# Fitting an antibody to head decoration protein

How can an antibody grip a surface where many residues offer little side chain to hold? This site on head decoration protein was rich in glycine, alanine and valine, with charged residues scattered among them. A binder had to pack against small groups, pair with exposed backbone and accommodate both acids and bases.

Target sequence: MALFHTKVGLRGFHFEDFHLTFTLAAGIVAADAGKAVSLDTSAPNKVKLAGDGDTIVGRLATVEDRKVEGQLVGAVALKFANTLPIKAGQVVAVGDTVVGAGGGEVKKATAADPSKNFVGEIIGSEAVVVLI

Starting antibody Fv: VH: EVQLEESGGGLVTPGGSLRLSCAASGYTIRHYYMSWVRQTPEKRLEWVAFIRTVGGPASYPDTVKGRFTISRDDAKNTLYLQMSSLQSEDTAMYYCTRDDQPGFAYWGRGTTLTVSS VL: QAVVTQESALTTSPGETVTLTCRSSTGAVTDDNYANWVQEKPDHLFTGLIGAASYRNAGVPVRFSGSLIGGKAALTITGAQTEDEAIYFCALTYDDHWVFGGGTKLTVL

Predicted complex (target, then binder):
Amino acid sequence: MALFHTKVGLRGFHFEDFHLTFTLAAGIVAADAGKAVSLDTSAPNKVKLAGDGDTIVGRLATVEDRKVEGQLVGAVALKFANTLPIKAGQVVAVGDTVVGAGGGEVKKATAADPSKNFVGEIIGSEAVVVLI
Amino acid sequence: EVQLEESGGGLVTPGGSLRLSCAASGYTIRHYYMSWVRQTPEKRLEWVAFIRTVGGPASYPDTVKGRFTISRDDAKNTLYLQMSSLQSEDTAMYYCTRDDQPGFAYWGRGTTLTVSS
Amino acid sequence: QAVVTQESALTTSPGETVTLTCRSSTGAVTDDNYANWVQEKPDHLFTGLIGAASYRNAGVPVRFSGSLIGGKAALTITGAQTEDEAIYFCALTYDDHWVFGGGTKLTVL
Repeated sequence: MALFHTKVGLRGFHFEDFHLTFTLAAGIVAADAGKAVSLDTSAPNKVKLAGDGDTIVGRLATVEDRKVEGQLVGAVALKFANTLPIKAGQVVAVGDTVVGAGGGEVKKATAADPSKNFVGEIIGSEAVVVLI
Repeated sequence: EVQLEESGGGLVTPGGSLRLSCAASGYTIRHYYMSWVRQTPEKRLEWVAFIRTVGGPASYPDTVKGRFTISRDDAKNTLYLQMSSLQSEDTAMYYCTRDDQPGFAYWGRGTTLTVSS
Repeated sequence: QAVVTQESALTTSPGETVTLTCRSSTGAVTDDNYANWVQEKPDHLFTGLIGAASYRNAGVPVRFSGSLIGGKAALTITGAQTEDEAIYFCALTYDDHWVFGGGTKLTVL
């Protein structure tokens, strides 16, 4: 049923649990909220928009530019069941594991991934990804 | 049933501006990537704009970059194409399309833009 | 700037297998080009057939298949029917940009 499918992300109680604040890689803006992030190993406690093939560590929730401290910070959901944008042109199915595809978009993983996330639903150009 | 209905086409003189609209029905556009594609009088298809569901830049070919702006109003279930500095080579039938993963799955019937003096 | 090239016209007969090709000026067509096939019927009726080189959109007859062969994207119609007479466009992505081919007019006689 189309109605049941279309409500999972909105009325199906999309779920974000266990947020931590991270330093964000330069160039991330408020409009990037809702994208996948991976670890940025250039500094402690830092994330970047998930690059091609990156293991997803979280979903970006907020972006805050702390001008006084000279830092870009944001809340990241580390456990969630919520939408992530699929890389245009990619095909992802329910039950797939996803990895980064660049710019915080996702694609189907072709090998085992440490996150062990899975796709619970496809809603248009987005996948509801479960990371618990 | 998914339907896409373009509107707002017409006759414009060179240098003019026009906004196209695409009303979607049978689904909500919130979770769908969408594009504008045009067919020239020579029957060539040209992609002109792409918009994502989550923020980030829209994409445009160099031929229209800086002159065209794609936008979406998810509350009105409507896609827009704001065009400015129109030139004769912008004359075409303009279609909105929906990405059903993958690609250009659904198309509207188009709206005609004619740019002439 | 990339150029996408297709046969201008092909003729086939009902029941025959026909293959349309799509070539990139930049080199071999790969999975990173996410090849799309779109059908145009009169009057300006456009339908997406194939995406990501080989994925058939919902409702598209199984006689349509997509593949990457010999450095090109290919659309194969196995057992062509008279209603398949149409113009077929391919599109390739280059990063976030799409480029359409010139289209192949398929005649089924």

All structures and binding changes described here were computed, not measured. Numbering runs sequentially along each chain, and antibody residues are labelled heavy or light. Each round began from the best design so far, called the template.

## Round 1: heavy F50->M + heavy Q101->V

What heavy F50->M + heavy Q101->V produced was far weaker predicted binding. In the template, heavy F50 rested against target A88, while heavy Q101 touched target V91 and hydrogen-bonded to the backbone of target V92. The variant could not be placed reliably. Valine's side chain cannot make that bond, but either replacement could have been responsible.

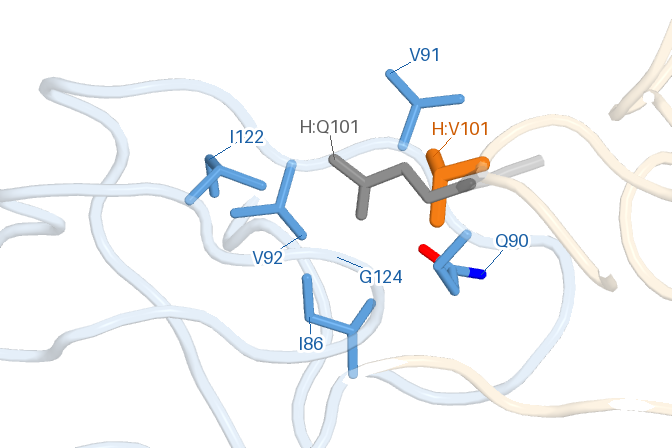
Heavy Q101->V is shown near target V91 and V92, with the old side chain gray, the new one orange and target residues blue. In every panel, a dashed line is a polar contact in that particular model; the text goes by what most predictions agree on, which may be fewer bonds.

## Round 2: light Y34->F

Light Y34->F versus the template came out about equivalent in predicted binding. Both rings lay against target G89 and Q90, but only tyrosine hydrogen-bonded to the latter. Its hydroxyl apparently added little, and the template was kept.

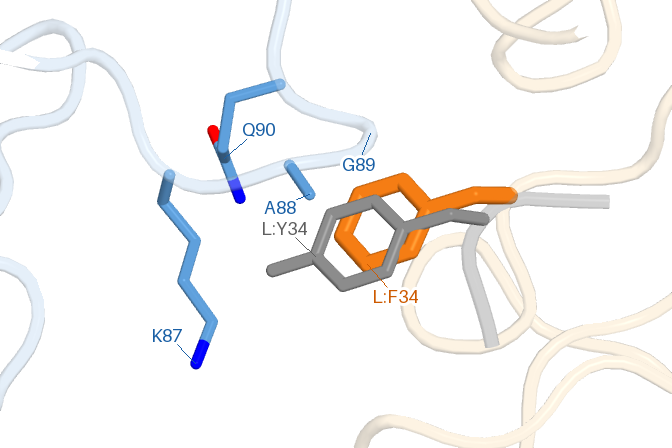
Light Y34->F is shown beside target G89 and Q90.

## Round 3: heavy T53->H + heavy P102->F

Of the template and the heavy T53->H + heavy P102->F variant, the better predicted binder was the template, by far. Heavy T53 had touched and hydrogen-bonded to target E126, and heavy P102 had met target G89 and V91. No dependable binding arrangement emerged for the variant. Both replacements added bulk, so crowding at either position was plausible.

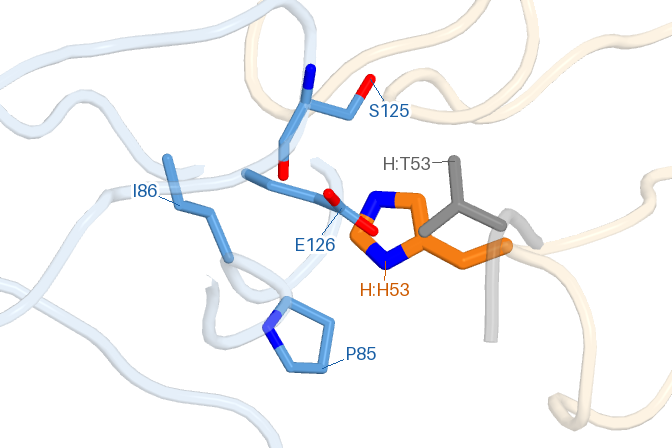
Heavy T53->H is overlaid on the earlier design's pose, near target P85 and E126.

## Round 4: heavy Q101->I

Applied to the template, heavy Q101->I strongly disfavored modelled binding and left the antibody's placement uncertain. Isoleucine might seem a natural partner for target V91, but it lacks the amide that bonded to the backbone of target V92. Like valine in round 1, it also branches close to its own backbone. Glutamine's polar tip, its flexible shape or both probably mattered.

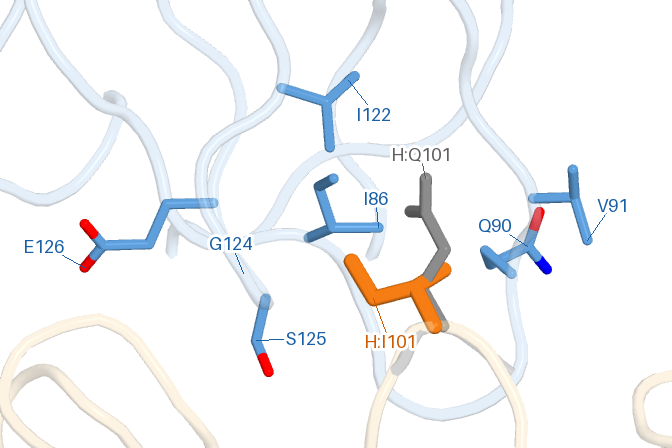
Heavy Q101->I is shown among target Q90, V91 and I122.

## Round 5: heavy P57->D

The heavy P57->D variant was a stronger predicted binder than the template. Proline, in CDR-H2, had made no lasting target contact, whereas aspartate formed a salt bridge with target K35. It also lay near the negatively charged target D32, but the attraction seemingly outweighed that repulsion.

Elsewhere, heavy V54 gained contact with target G34, while packing was lost between heavy T53 and target E126 and between heavy P102 and target V91. This variant became the template.

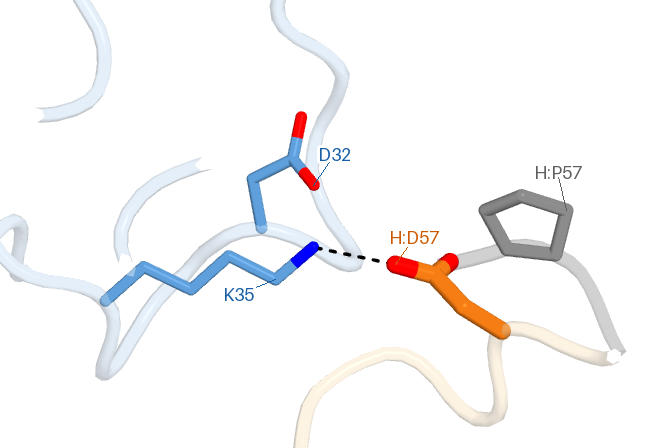
Heavy P57->D is shown with target D32 and K35.

## Round 6: heavy P102->G + light Y34->F

What heavy P102->G + light Y34->F produced was tighter predicted binding, and both were carried forward. At heavy 102, neither the template's proline nor the new glycine held a steady target contact. Light F34 stayed against target G89 and Q90 without the hydrogen bond.

These contacts did not explain the gain. Since the light replacement had been neutral in round 2, glycine may have helped by letting CDR-H3 relax, although it was never tested alone.

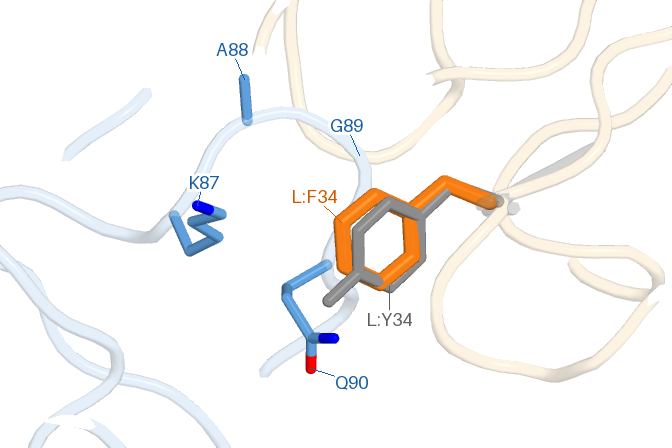
Light Y34->F is shown along target K87, A88, G89 and Q90.

## Round 7: heavy D100->L

Heavy D100->L versus the template came out far weaker in predicted binding. Aspartate had only grazed target S125, yet the leucine variant found no convincing fit. So faint a contact could hardly explain the loss; perhaps aspartate supported the shape of CDR-H3.

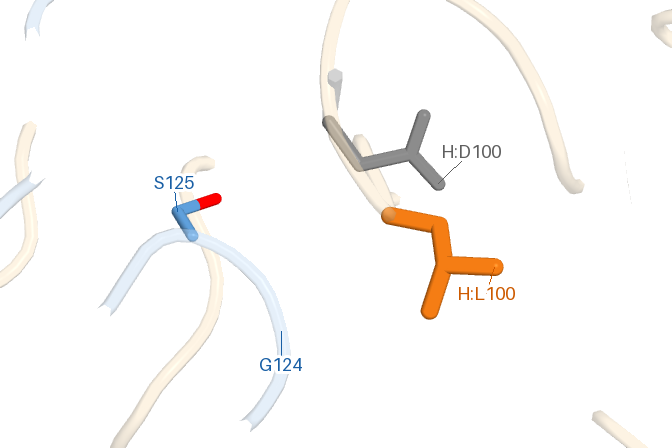
Heavy D100->L is shown near target G124 and S125.

## Round 8: heavy Y33->L + heavy V54->H

Between the template and the heavy Y33->L + heavy V54->H variant, the better predicted binder was the template. Heavy L33 kept contact with target A88 and a backbone hydrogen bond to target S125. However, it lost tyrosine's packing against target I86 and S125, along with the bond to the target I86 backbone.

Heavy H54 retained valine's contacts with target G34, K35 and P85, adding hydrogen bonds to the target G34 backbone and target E126. Elsewhere, heavy T53 settled against target E126 and light A52 against target V91, while light D96 approached the like-charged target E105. New bonds had not ensured a gain, though this round could not apportion blame.

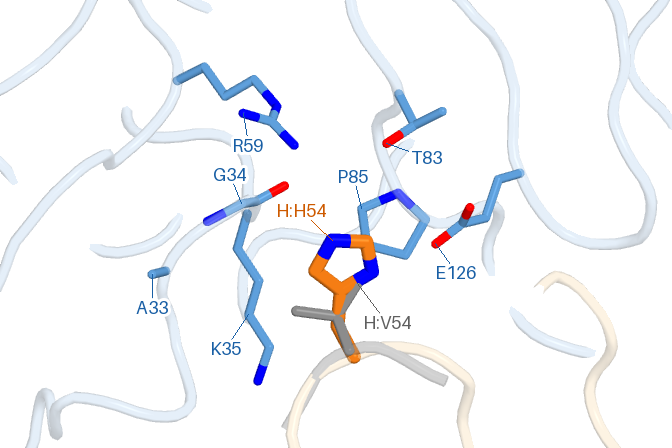
Heavy V54->H is shown among target G34, K35, P85 and E126.

## Round 9: heavy T53->R + light W98->Y

Applied to the template, heavy T53->R + light W98->Y sharply disfavored predicted binding. Heavy T53 had hydrogen-bonded to target E126, while light W98 had no persistent target contact. The variant yielded no trustworthy complex. Arginine may have been too large despite its complementary charge, or losing tryptophan may have disturbed the antibody's own packing.

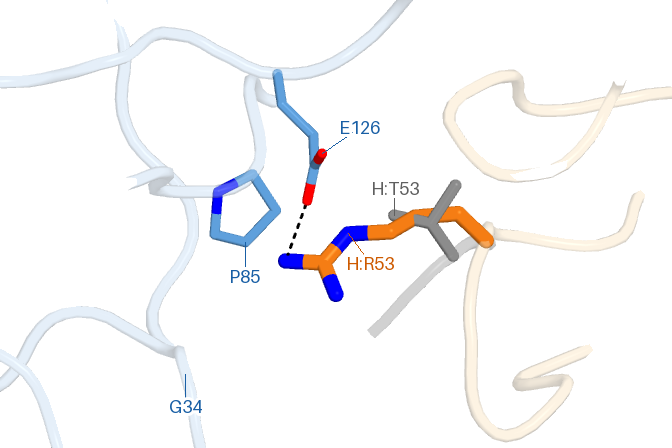
Heavy T53->R is shown near target G34, P85 and E126.

## Round 10: heavy D99->Y

The heavy D99->Y variant was a far stronger predicted binder than the template, and took its place. This CDR-H3 position kept its backbone hydrogen bond to target S125, and the new ring reached target A88. Heavy H31 also gained packing against target E126. Covering alanine's methyl group with an aromatic surface probably suited this spot better than holding a carboxylate, which is costly to shield from water.

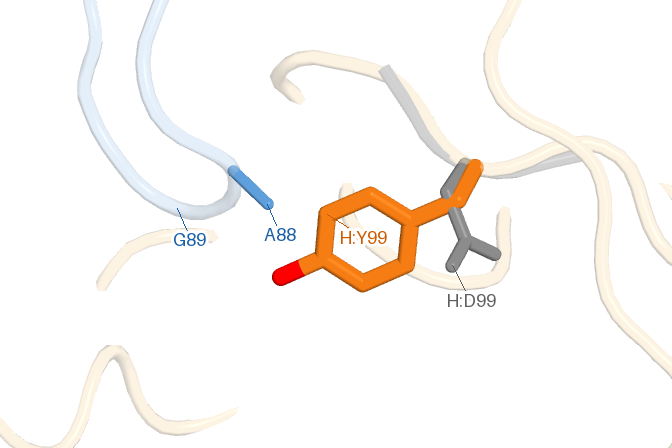
Heavy D99->Y is shown beside target A88 and G89.

## Round 11: light F34->L

What light F34->L produced was weaker predicted binding. Leucine still touched target G89 but no longer reached target Q90, and heavy H31 lost its packing against target E126. A broad, flat ring seemed to cover this target loop better than a branched side chain.

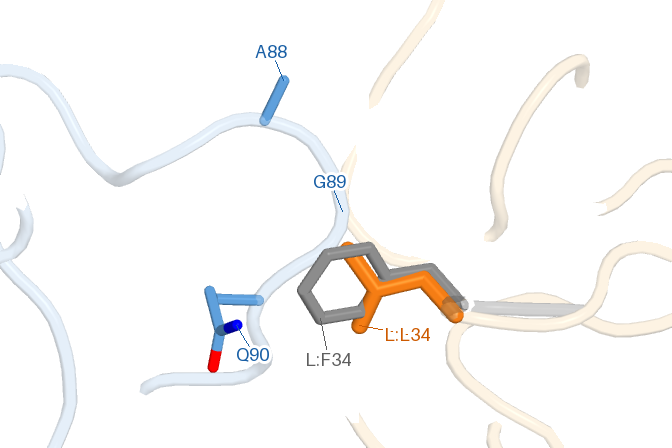
Light F34->L is shown with target A88, G89 and Q90.

## Round 12: light F34->Y

Light F34->Y versus the template was roughly a tie in predicted binding, so phenylalanine stayed. Tyrosine preserved the ring contacts, restored the hydrogen bond to target Q90 and also touched target K87. As in round 2, that bond may merely have replaced similar bonds to water.

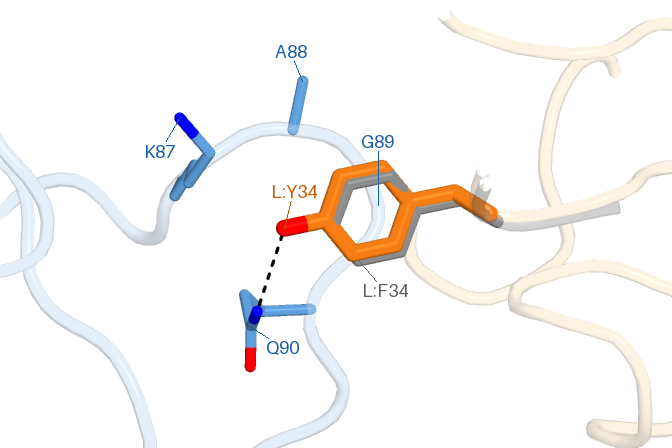
Light F34->Y is shown beside target K87, G89 and Q90.

## Round 13: heavy Y32->F

Of the template and the heavy Y32->F variant, neither was clearly the better predicted binder. Both rings in CDR-H1 leaned on target G124, suggesting that the hydroxyl was dispensable. The template kept tyrosine.

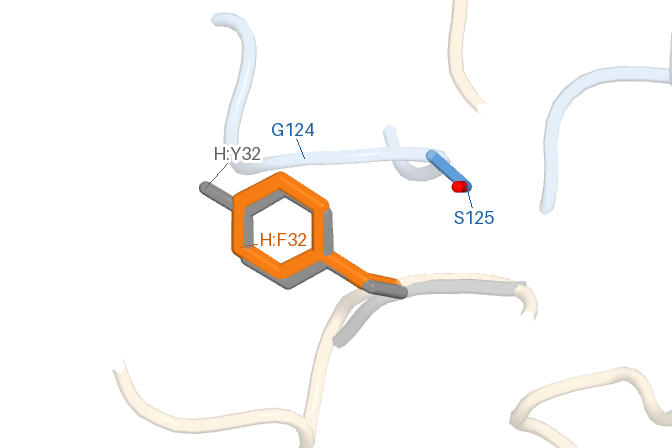
Heavy Y32->F is shown next to target G124 and S125.

## Round 14: heavy Y32->T

Applied to the template, heavy Y32->T was about neutral for predicted binding and was not adopted. Threonine only brushed target G124 and S125, giving up the ring's packing on the glycine. In contrast to light 34, even the ring appeared optional here.

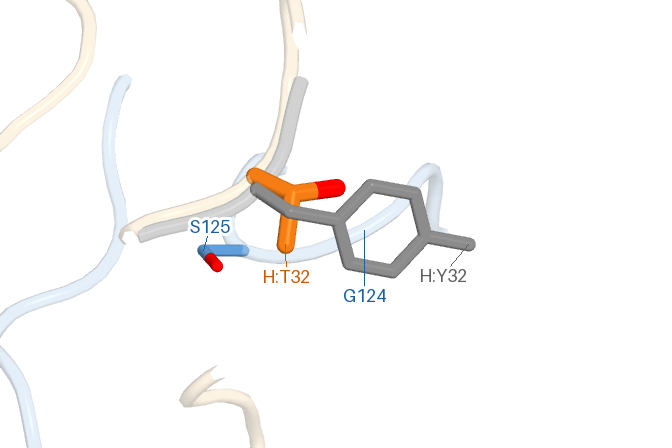
Heavy Y32->T is shown with target G124 and S125.

## Round 15: heavy Y33->L

The heavy Y33->L variant was a weaker predicted binder than the template. Leucine maintained the contacts with target A88 and S125 but neither touched target I86 nor bonded to its backbone. Heavy H31 also lost packing against target E126, and heavy Y99 lost its backbone bond to target S125.

This isolated one replacement from round 8. Tyrosine's length and hydroxyl probably anchored CDR-H1 and helped position its neighbors.

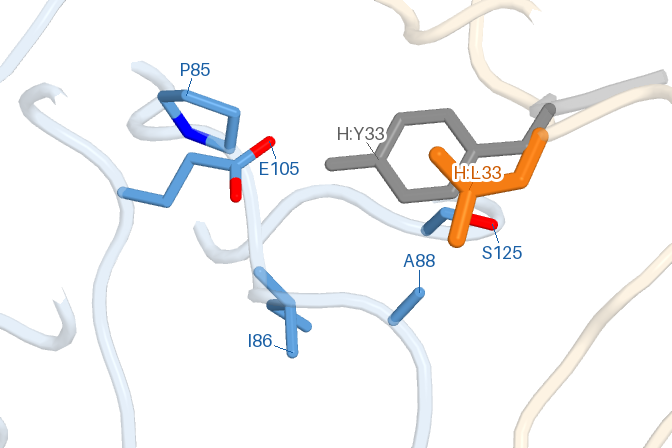
Heavy Y33->L is shown among target I86, A88 and S125.

## Round 16: heavy T53->D + light F34->Y

What heavy T53->D + light F34->Y produced was far weaker predicted binding. Heavy D53 pressed a negative charge against target E126, where threonine had offered a hydrogen bond, and heavy H31 lost its packing there. Light Y34 made the same contacts as in round 12.

Because the light replacement alone had been neutral on this template, aspartate was the likely cause, plausibly through repulsion and the lost bond. Together with the less conclusive rounds 3 and 9, this suggested that heavy 53 suited a small, uncharged hydrogen-bond donor.

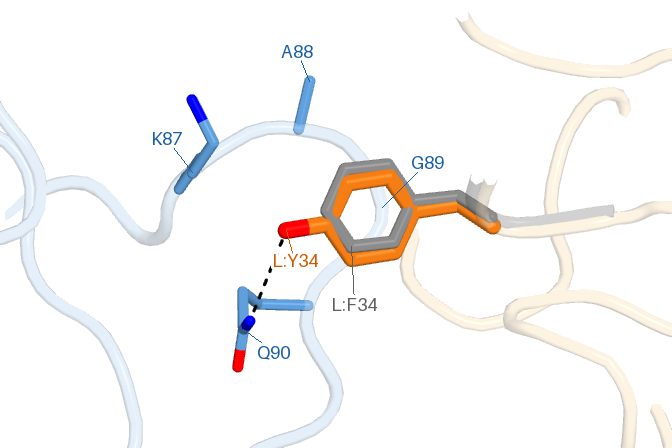
Light F34->Y is shown near target K87, A88, G89 and Q90.

## Round 17: light Y55->H

Light Y55->H versus the template came out about equivalent in predicted binding. Either ring in CDR-L2 rested on target V91, and an added contact between light F34 and target K87 brought no evident benefit. The template was retained.

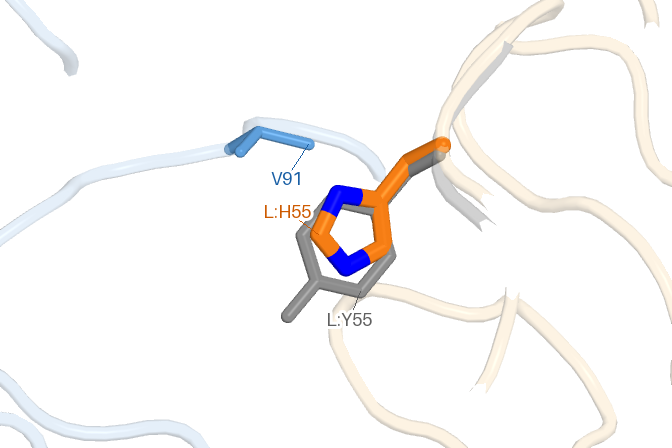
Light Y55->H is shown beside target V91.

## The final design and the target's preferences

The best design came from round 10 and carried heavy P57->D + heavy D99->Y + heavy P102->G + light Y34->F. It was predicted to bind far better than the starting antibody, with a confidently modelled interface.

Final sequences: VH: EVQLEESGGGLVTPGGSLRLSCAASGYTIRHYYMSWVRQTPEKRLEWVAFIRTVGGDASYPDTVKGRFTISRDDAKNTLYLQMSSLQSEDTAMYYCTRYDQGGFAYWGRGTTLTVSS VL: QAVVTQESALTTSPGETVTLTCRSSTGAVTDDNFANWVQEKPDHLFTGLIGAASYRNAGVPVRFSGSLIGGKAALTITGAQTEDEAIYFCALTYDDHWVFGGGTKLTVL

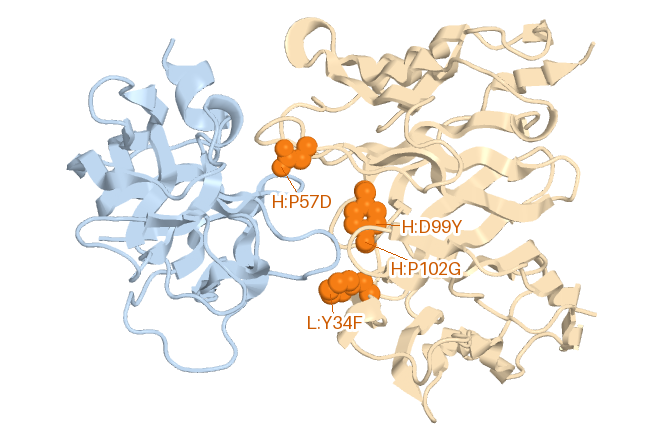
The whole final complex is shown with the target pale blue, the binder pale orange and side chains that differ from the start as orange spheres.

The predictions favored aromatic cover over the target loop from I86 to Q90: tyrosine at heavy 33 and heavy 99, and phenylalanine or tyrosine at light 34. Around it, they favored well-matched polar partners, with heavy T53 facing target E126, heavy D57 facing target K35 and heavy Q101 reaching the target V92 backbone. Heavy D100 and possibly heavy G102 seemed to help indirectly.

Heavy H31, R52 and G55 also made polar contacts but were never varied, and heavy F50, against target A88, was never changed alone. Heavy 32 accepted phenylalanine or threonine, and light 55 accepted histidine.

The predictions argued against leucine at heavy 33, heavy 100 or light 34, a branched hydrophobic residue at heavy 101, and an acid at heavy 53. Bulky residues at heavy 53 also looked risky, although that evidence came only from paired replacements.